# Mutating a minibinder against an EthD domain-containing protein

The target is an EthD domain-containing protein from an Actinomycetes bacterium: MICFLSARRLKPGAFDDFRRAWEPERWPPEAIRAYHLSSPDDENLVVSFGLYEGGLADRERIRDGHGDDAGRLNRIADHVEETLLEGVFEVVEEVEPAGA

The starting binder is an 88-residue helical minibinder: SKVEEEIEKVKQQFKELLEKVENADPDEGVFKYKRQAFKLVYKLNKLLKEAGDEEGLEILKYFMTDISYAINLEEAAETLKEFLKAIS

Modelled complex:
Amino acid sequence: MICFLSARRLKPGAFDDFRRAWEPERWPPEAIRAYHLSSPDDENLVVSFGLYEGGLADRERIRDGHGDDAGRLNRIADHVEETLLEGVFEVVEEVEPAGA
Amino acid sequence: SKVEEEIEKVKQQFKELLEKVENADPDEGVFKYKRQAFKLVYKLNKLLKEAGDEEGLEILKYFMTDISYAINLEEAAETLKEFLKAIS
């Protein structure tokens, strides 16, 4: 399981435009779930991440499974003030709460 | 022109970034250099749009996705080298 994660500061008031630009043409079969997190202290600080089946060696194929990912990142760029963190992460542990 | 001068300044900043990545302490990791790369990406993207440089925008578009998916210093350096060759 891998995670594509970006922490971004958006331009003021840009969340709706960012969200539309962020939407991929399709989801690859490896896609499990995605999230957008906002900070209650800074509404323009957004952490976005997606969880995917597969390993780090699959990351480019999985990226390409979204369609024109280069075009998508280029559209996202119009709404971003700063990228604080950008990466592909390996999920090294899933923790199930007691009683799951 | 002024826009073209600023573009050349940003290209030079990408060259300096590549040198930093090539000389980086492995303990620093790749993420701080990716953050620096994205600062330059947003600056260059704006300048290339102002200049109407569609070829430059296409090259930058592919760099953006490649640097996003780099997971270590070696991949970041390779991506920067290919970018600098393409946009020169």

The site has two parts. Target helices supply R59, R63 and a stretch from D69 to D78, while target strands supply F4 and E81 through F89. The binder's helix 2 lies mainly along the strand residues, and its helix 3 mainly against the helices.

All structures and effects described here are computed predictions about the interface, not measurements. Each round makes one mutation in the parent sequence, the best design so far, and is judged against it.

## Round 1: K2M

K2M is predicted to be neutral, and the parent sequence stays as it is. Neither lysine nor methionine makes a lasting contact with the target from this position in binder helix 1, which probably explains the indifference.

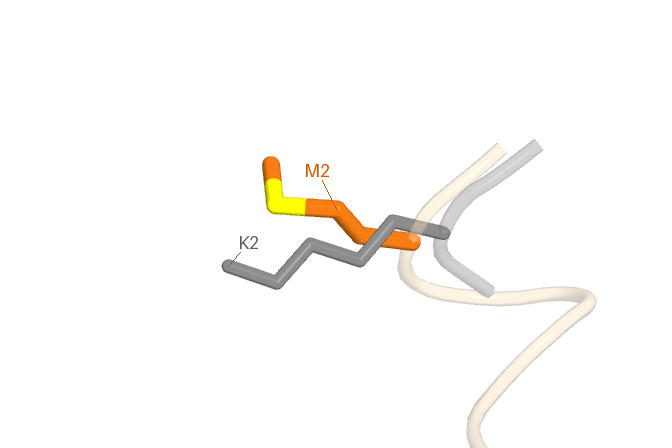
Binder mutation K2M, with the old side chain in gray and the new in orange; target residues, blue in these close-ups, are too distant to appear. These views use one predicted model apiece and draw its polar contacts as dashes; only those that persist from model to model count as bonds in the text.

## Round 2: E75W

With E75W, predicted affinity falls sharply, so glutamate stays. E75, in binder helix 4, forms a salt bridge with target R59. Tryptophan removes the charge and adds a bulky ring, and the variant cannot be placed reliably on the target.

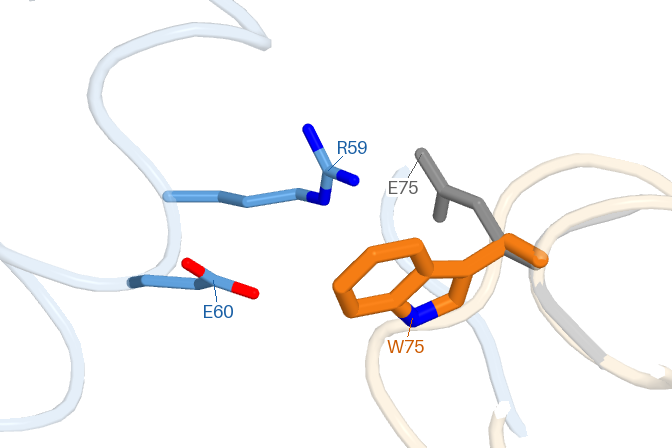
E75W, overlaid on the parent's pose, near target R59 and E60.

## Round 3: D66E

D66E is predicted to destabilize the complex severely and is discarded. D66, in binder helix 3, pairs with target R63. Glutamate keeps the charge, yet the binding mode becomes uncertain. Its extra methylene may misplace the carboxylate: even a conservative substitution changes geometry.

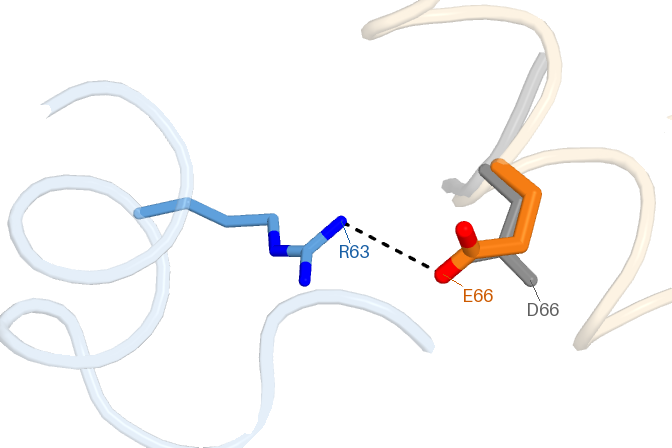
D66E beside target R63.

## Round 4: D66L

D66L is predicted to diminish binding, so aspartate remains. Leucine gives up the salt bridge to target R63 and finds no steady partner. Binder M64, T65 and Y69 also lose contact with target A77, A70 and F4, respectively. Both substitutions suggest a need for a short acidic side chain, though the contacts do not explain why leucine does less harm than glutamate.

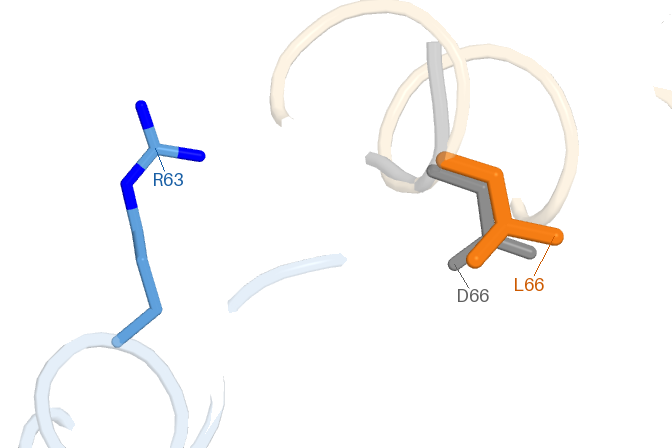
D66L beside target R63.

## Round 5: M64F

M64F is predicted to be strongly deleterious and is dropped. M64, in binder helix 3, rests against target L73, N74 and A77. With phenylalanine, no trustworthy arrangement of the complex emerges, perhaps because a rigid ring cannot follow this surface as a flexible chain can.

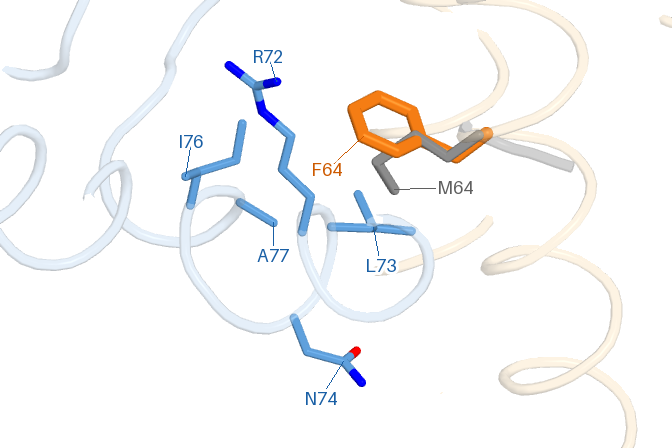
M64F among target residues including L73, N74 and A77.

## Round 6: E75T

Predicted affinity falls steeply with E75T, leaving the parent sequence unchanged. Short, neutral threonine cannot replace the salt bridge to target R59, and the variant's placement is uncertain. Since small and large replacements both fare badly, the lost charge is the likely common cause.

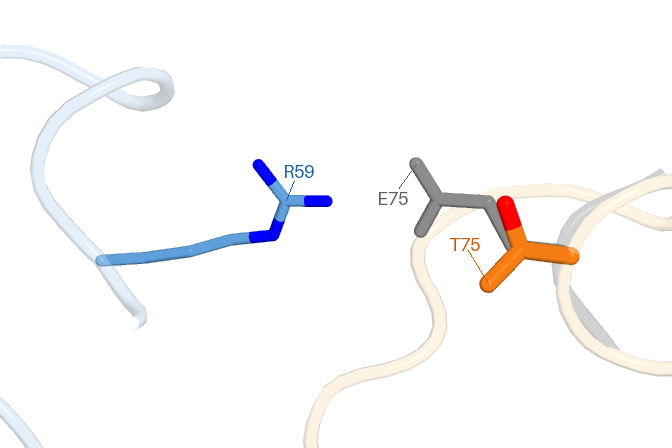
E75T near target R59.

## Round 7: K61L

K61L is predicted to destabilize the complex and is not kept. K61, in binder helix 3, lies against target A70, G71 and N74, whereas leucine reaches only N74. Binder T65 gains contact with target R63, but binder Y62 loses target A70, and binder M64 loses target N74 and A77. The branched side chain may disturb how the two helices meet.

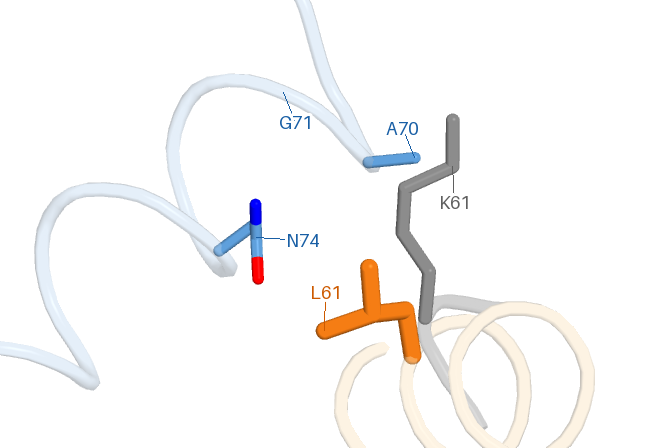
K61L facing target A70, G71 and N74.

## Round 8: Y42R

Predicted affinity falls with Y42R, so tyrosine stays. Y42, in binder helix 2, covers target A77, V80, E82 and T83 and hydrogen-bonds to T83. Arginine turns instead to target E81, making a salt bridge and a backbone hydrogen bond, but approaches the like charge of target K11. The new polar contacts apparently cannot repay that repulsion and the lost ring packing.

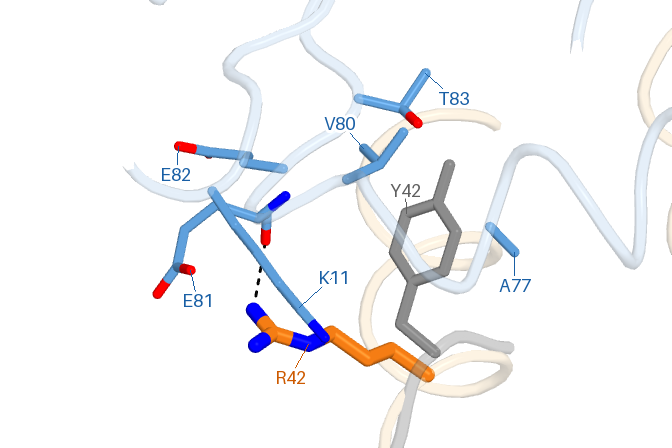
Y42R with target K11, A77 and V80 through T83.

## Round 9: F38D

F38D is predicted to diminish binding greatly and is set aside. F38, in binder helix 2, lies across target T83 and E86. With aspartate, the binder's position is in doubt. The mutation removes a broad nonpolar surface and would put a negative charge near target E86, both plausible penalties.

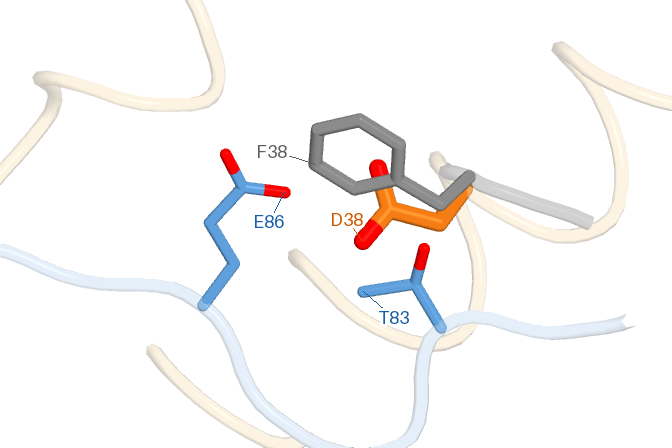
F38D beside target T83 and E86.

## Round 10: M64I

M64I is predicted to be deleterious, and methionine is retained. Isoleucine still touches target L73 but no longer N74 or A77. Together with the phenylalanine result, this suggests that the position needs reach and flexibility as well as hydrophobicity.

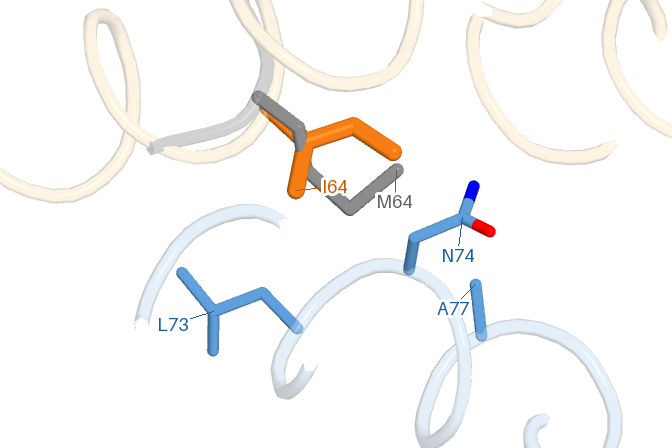
M64I facing target L73, N74 and A77.

## Round 11: K34I

K34I brings a large fall in predicted affinity and is not adopted. K34, in binder helix 2, donates a hydrogen bond to the backbone of target E86. Isoleucine's side chain has no donor, which may be why the variant lacks a dependable binding mode.

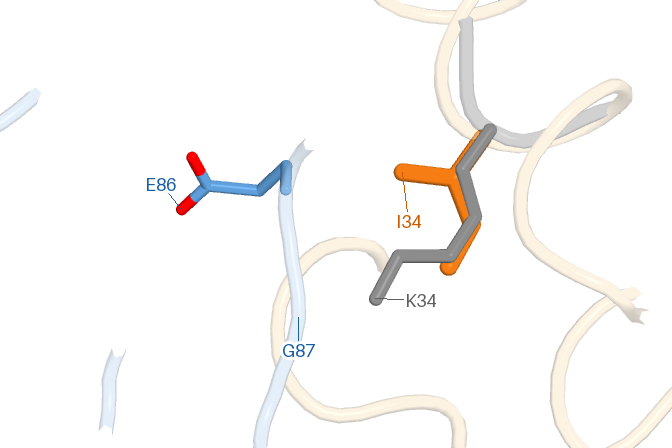
K34I, overlaid on the parent's pose, near target E86 and G87.

## Round 12: R35L

R35L is predicted to diminish binding, so arginine stays. R35, in binder helix 2, both forms a salt bridge with target E82 and leans on target L84. Leucine nestles against target T83, L84 and L85, but this wider packing seems worth less than the charge pair.

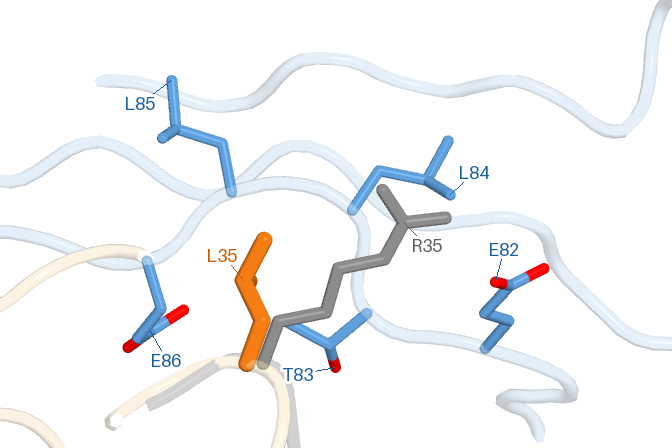
R35L along target E82 through E86.

## Round 13: Y42N

Y42N is predicted to destabilize the complex markedly and is discarded. The variant's placement is unreliable. Asparagine can hydrogen-bond, but is probably too short to cover the target surface from A77 to T83. As with arginine, polar groups appear to be no substitute for tyrosine's ring.

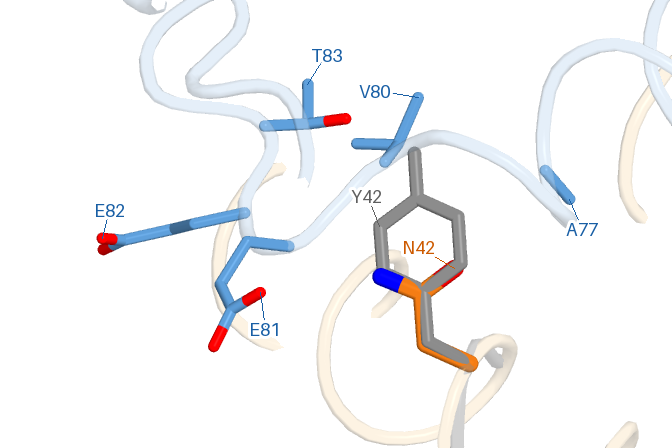
Y42N, overlaid on the parent's pose, with target A77 and V80 through T83.

## Round 14: I71Y

I71Y is predicted to be highly deleterious, and isoleucine remains. I71, in the binder loop after helix 3, touches target R59. Tyrosine keeps that contact and adds target L56, while binder F31 loses contact with target E86. These modest changes do not account for so large an effect.

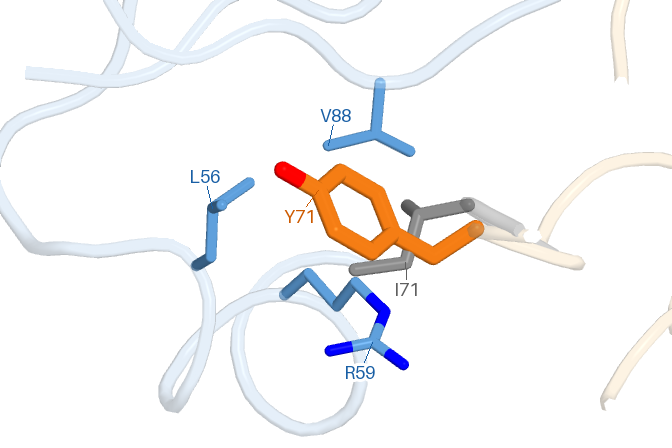
I71Y near target L56, R59 and V88.

## Round 15: K61G

K61G is predicted to boost binding and becomes the parent sequence. Where lysine met target A70, G71 and N74, glycine only grazes A70 and N74. Binder M64 loses target A77 and binder T65 loses target A70, but the backbone of binder L57 gains a hydrogen bond to target N74. Given that leucine was unfavorable here, removing the side chain may let the helices settle together better.

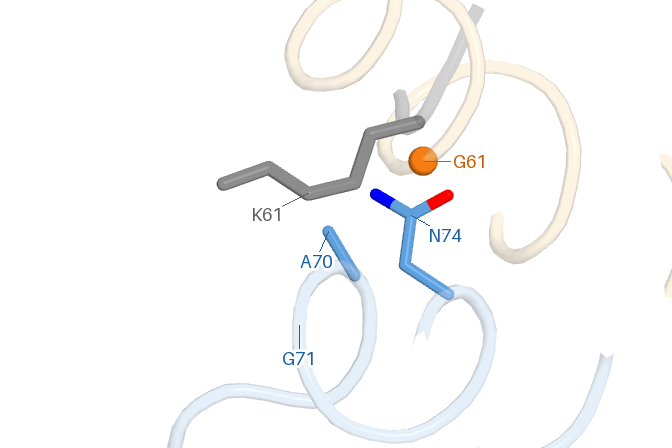
K61G facing target A70, G71 and N74.

## Round 16: Y69I

Predicted affinity rises with Y69I, which joins K61G in the parent sequence. At this position in binder helix 3, isoleucine keeps tyrosine's backbone hydrogen bond to target R59 and its packing with target R59, R63 and V88, while trading target F4 for E60. Binder T65 gains a backbone hydrogen bond to target R63 and regains target A70. The smaller side chain may allow a snugger fit.

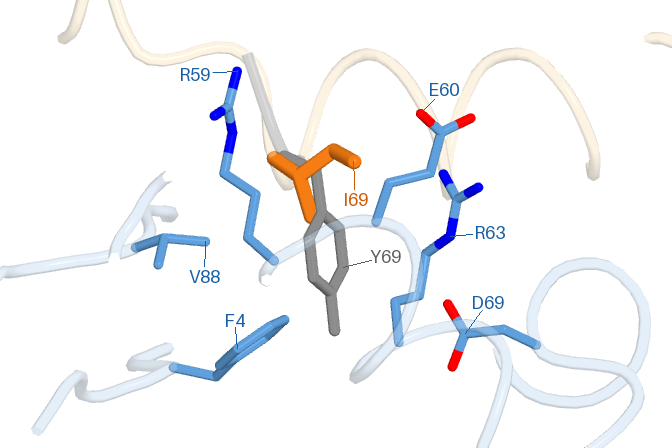
Y69I among target F4, R59, E60, R63, D69 and V88.

## Round 17: N45H

N45H is predicted to stabilize the complex and is carried forward. N45, in binder helix 2, only brushes target N74, A77 and D78. Histidine hydrogen-bonds to the backbone of N74 and rests against A77 and D78. Its larger polar ring seems to bridge a gap that asparagine leaves open.

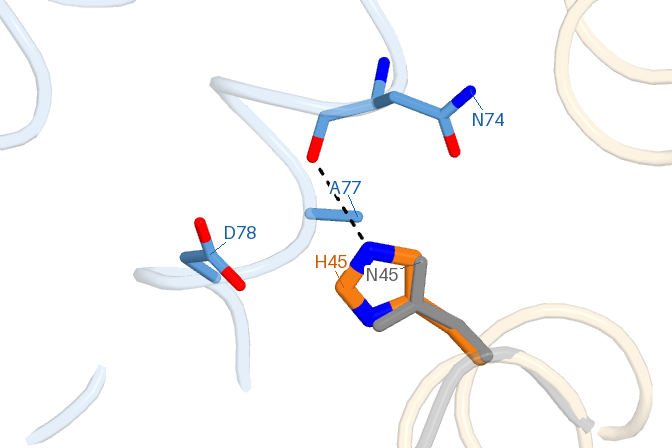
N45H beside target N74, A77 and D78.

## The final design

The best design combines N45H, K61G and Y69I: SKVEEEIEKVKQQFKELLEKVENADPDEGVFKYKRQAFKLVYKLHKLLKEAGDEEGLEILGYFMTDISIAINLEEAAETLKEFLKAIS

Its interface is modelled with confidence, and its predicted binding is far better than that of the starting binder.

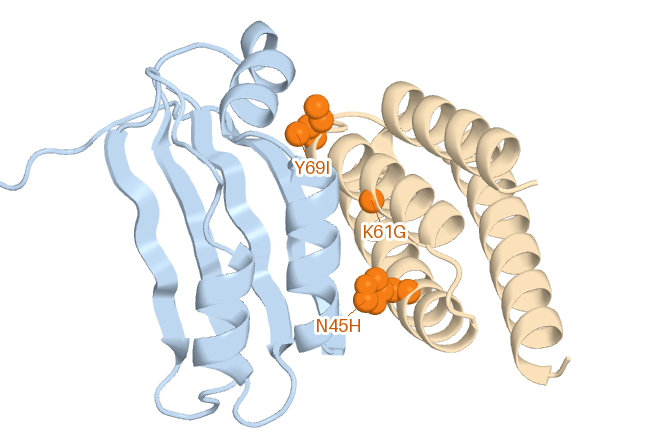
The final complex, with the target in pale blue, the binder in pale orange and the mutated side chains as orange spheres.

## What this target wants from a binder

Along the target's strand, the predictions favor aromatic rings at binder positions 38 and 42, supported by basic residues: binder K34 bonding to the backbone of target E86, and binder R35 pairing with target E82. The target's arginines call for acidic partners, specifically aspartate at binder 66 for R63 and glutamate at binder 75 for R59.

Against the target's helices, the predictions favor careful sizing: histidine at binder 45, glycine at 61, flexible methionine at 64, and compact isoleucine at 69 and 71. Binder F31, K49, T65 and S68 also contact the target, but are untested by mutation.

The predictions argue against trading salt bridges or hydrogen bonds for nonpolar side chains, lengthening binder D66, replacing the rings at binder 38 and 42 with polar groups, or adding rings at binder 64 and 71. Extra contacts at the mutated residue do not guarantee a predicted gain, so check what its neighbors gain and lose as well.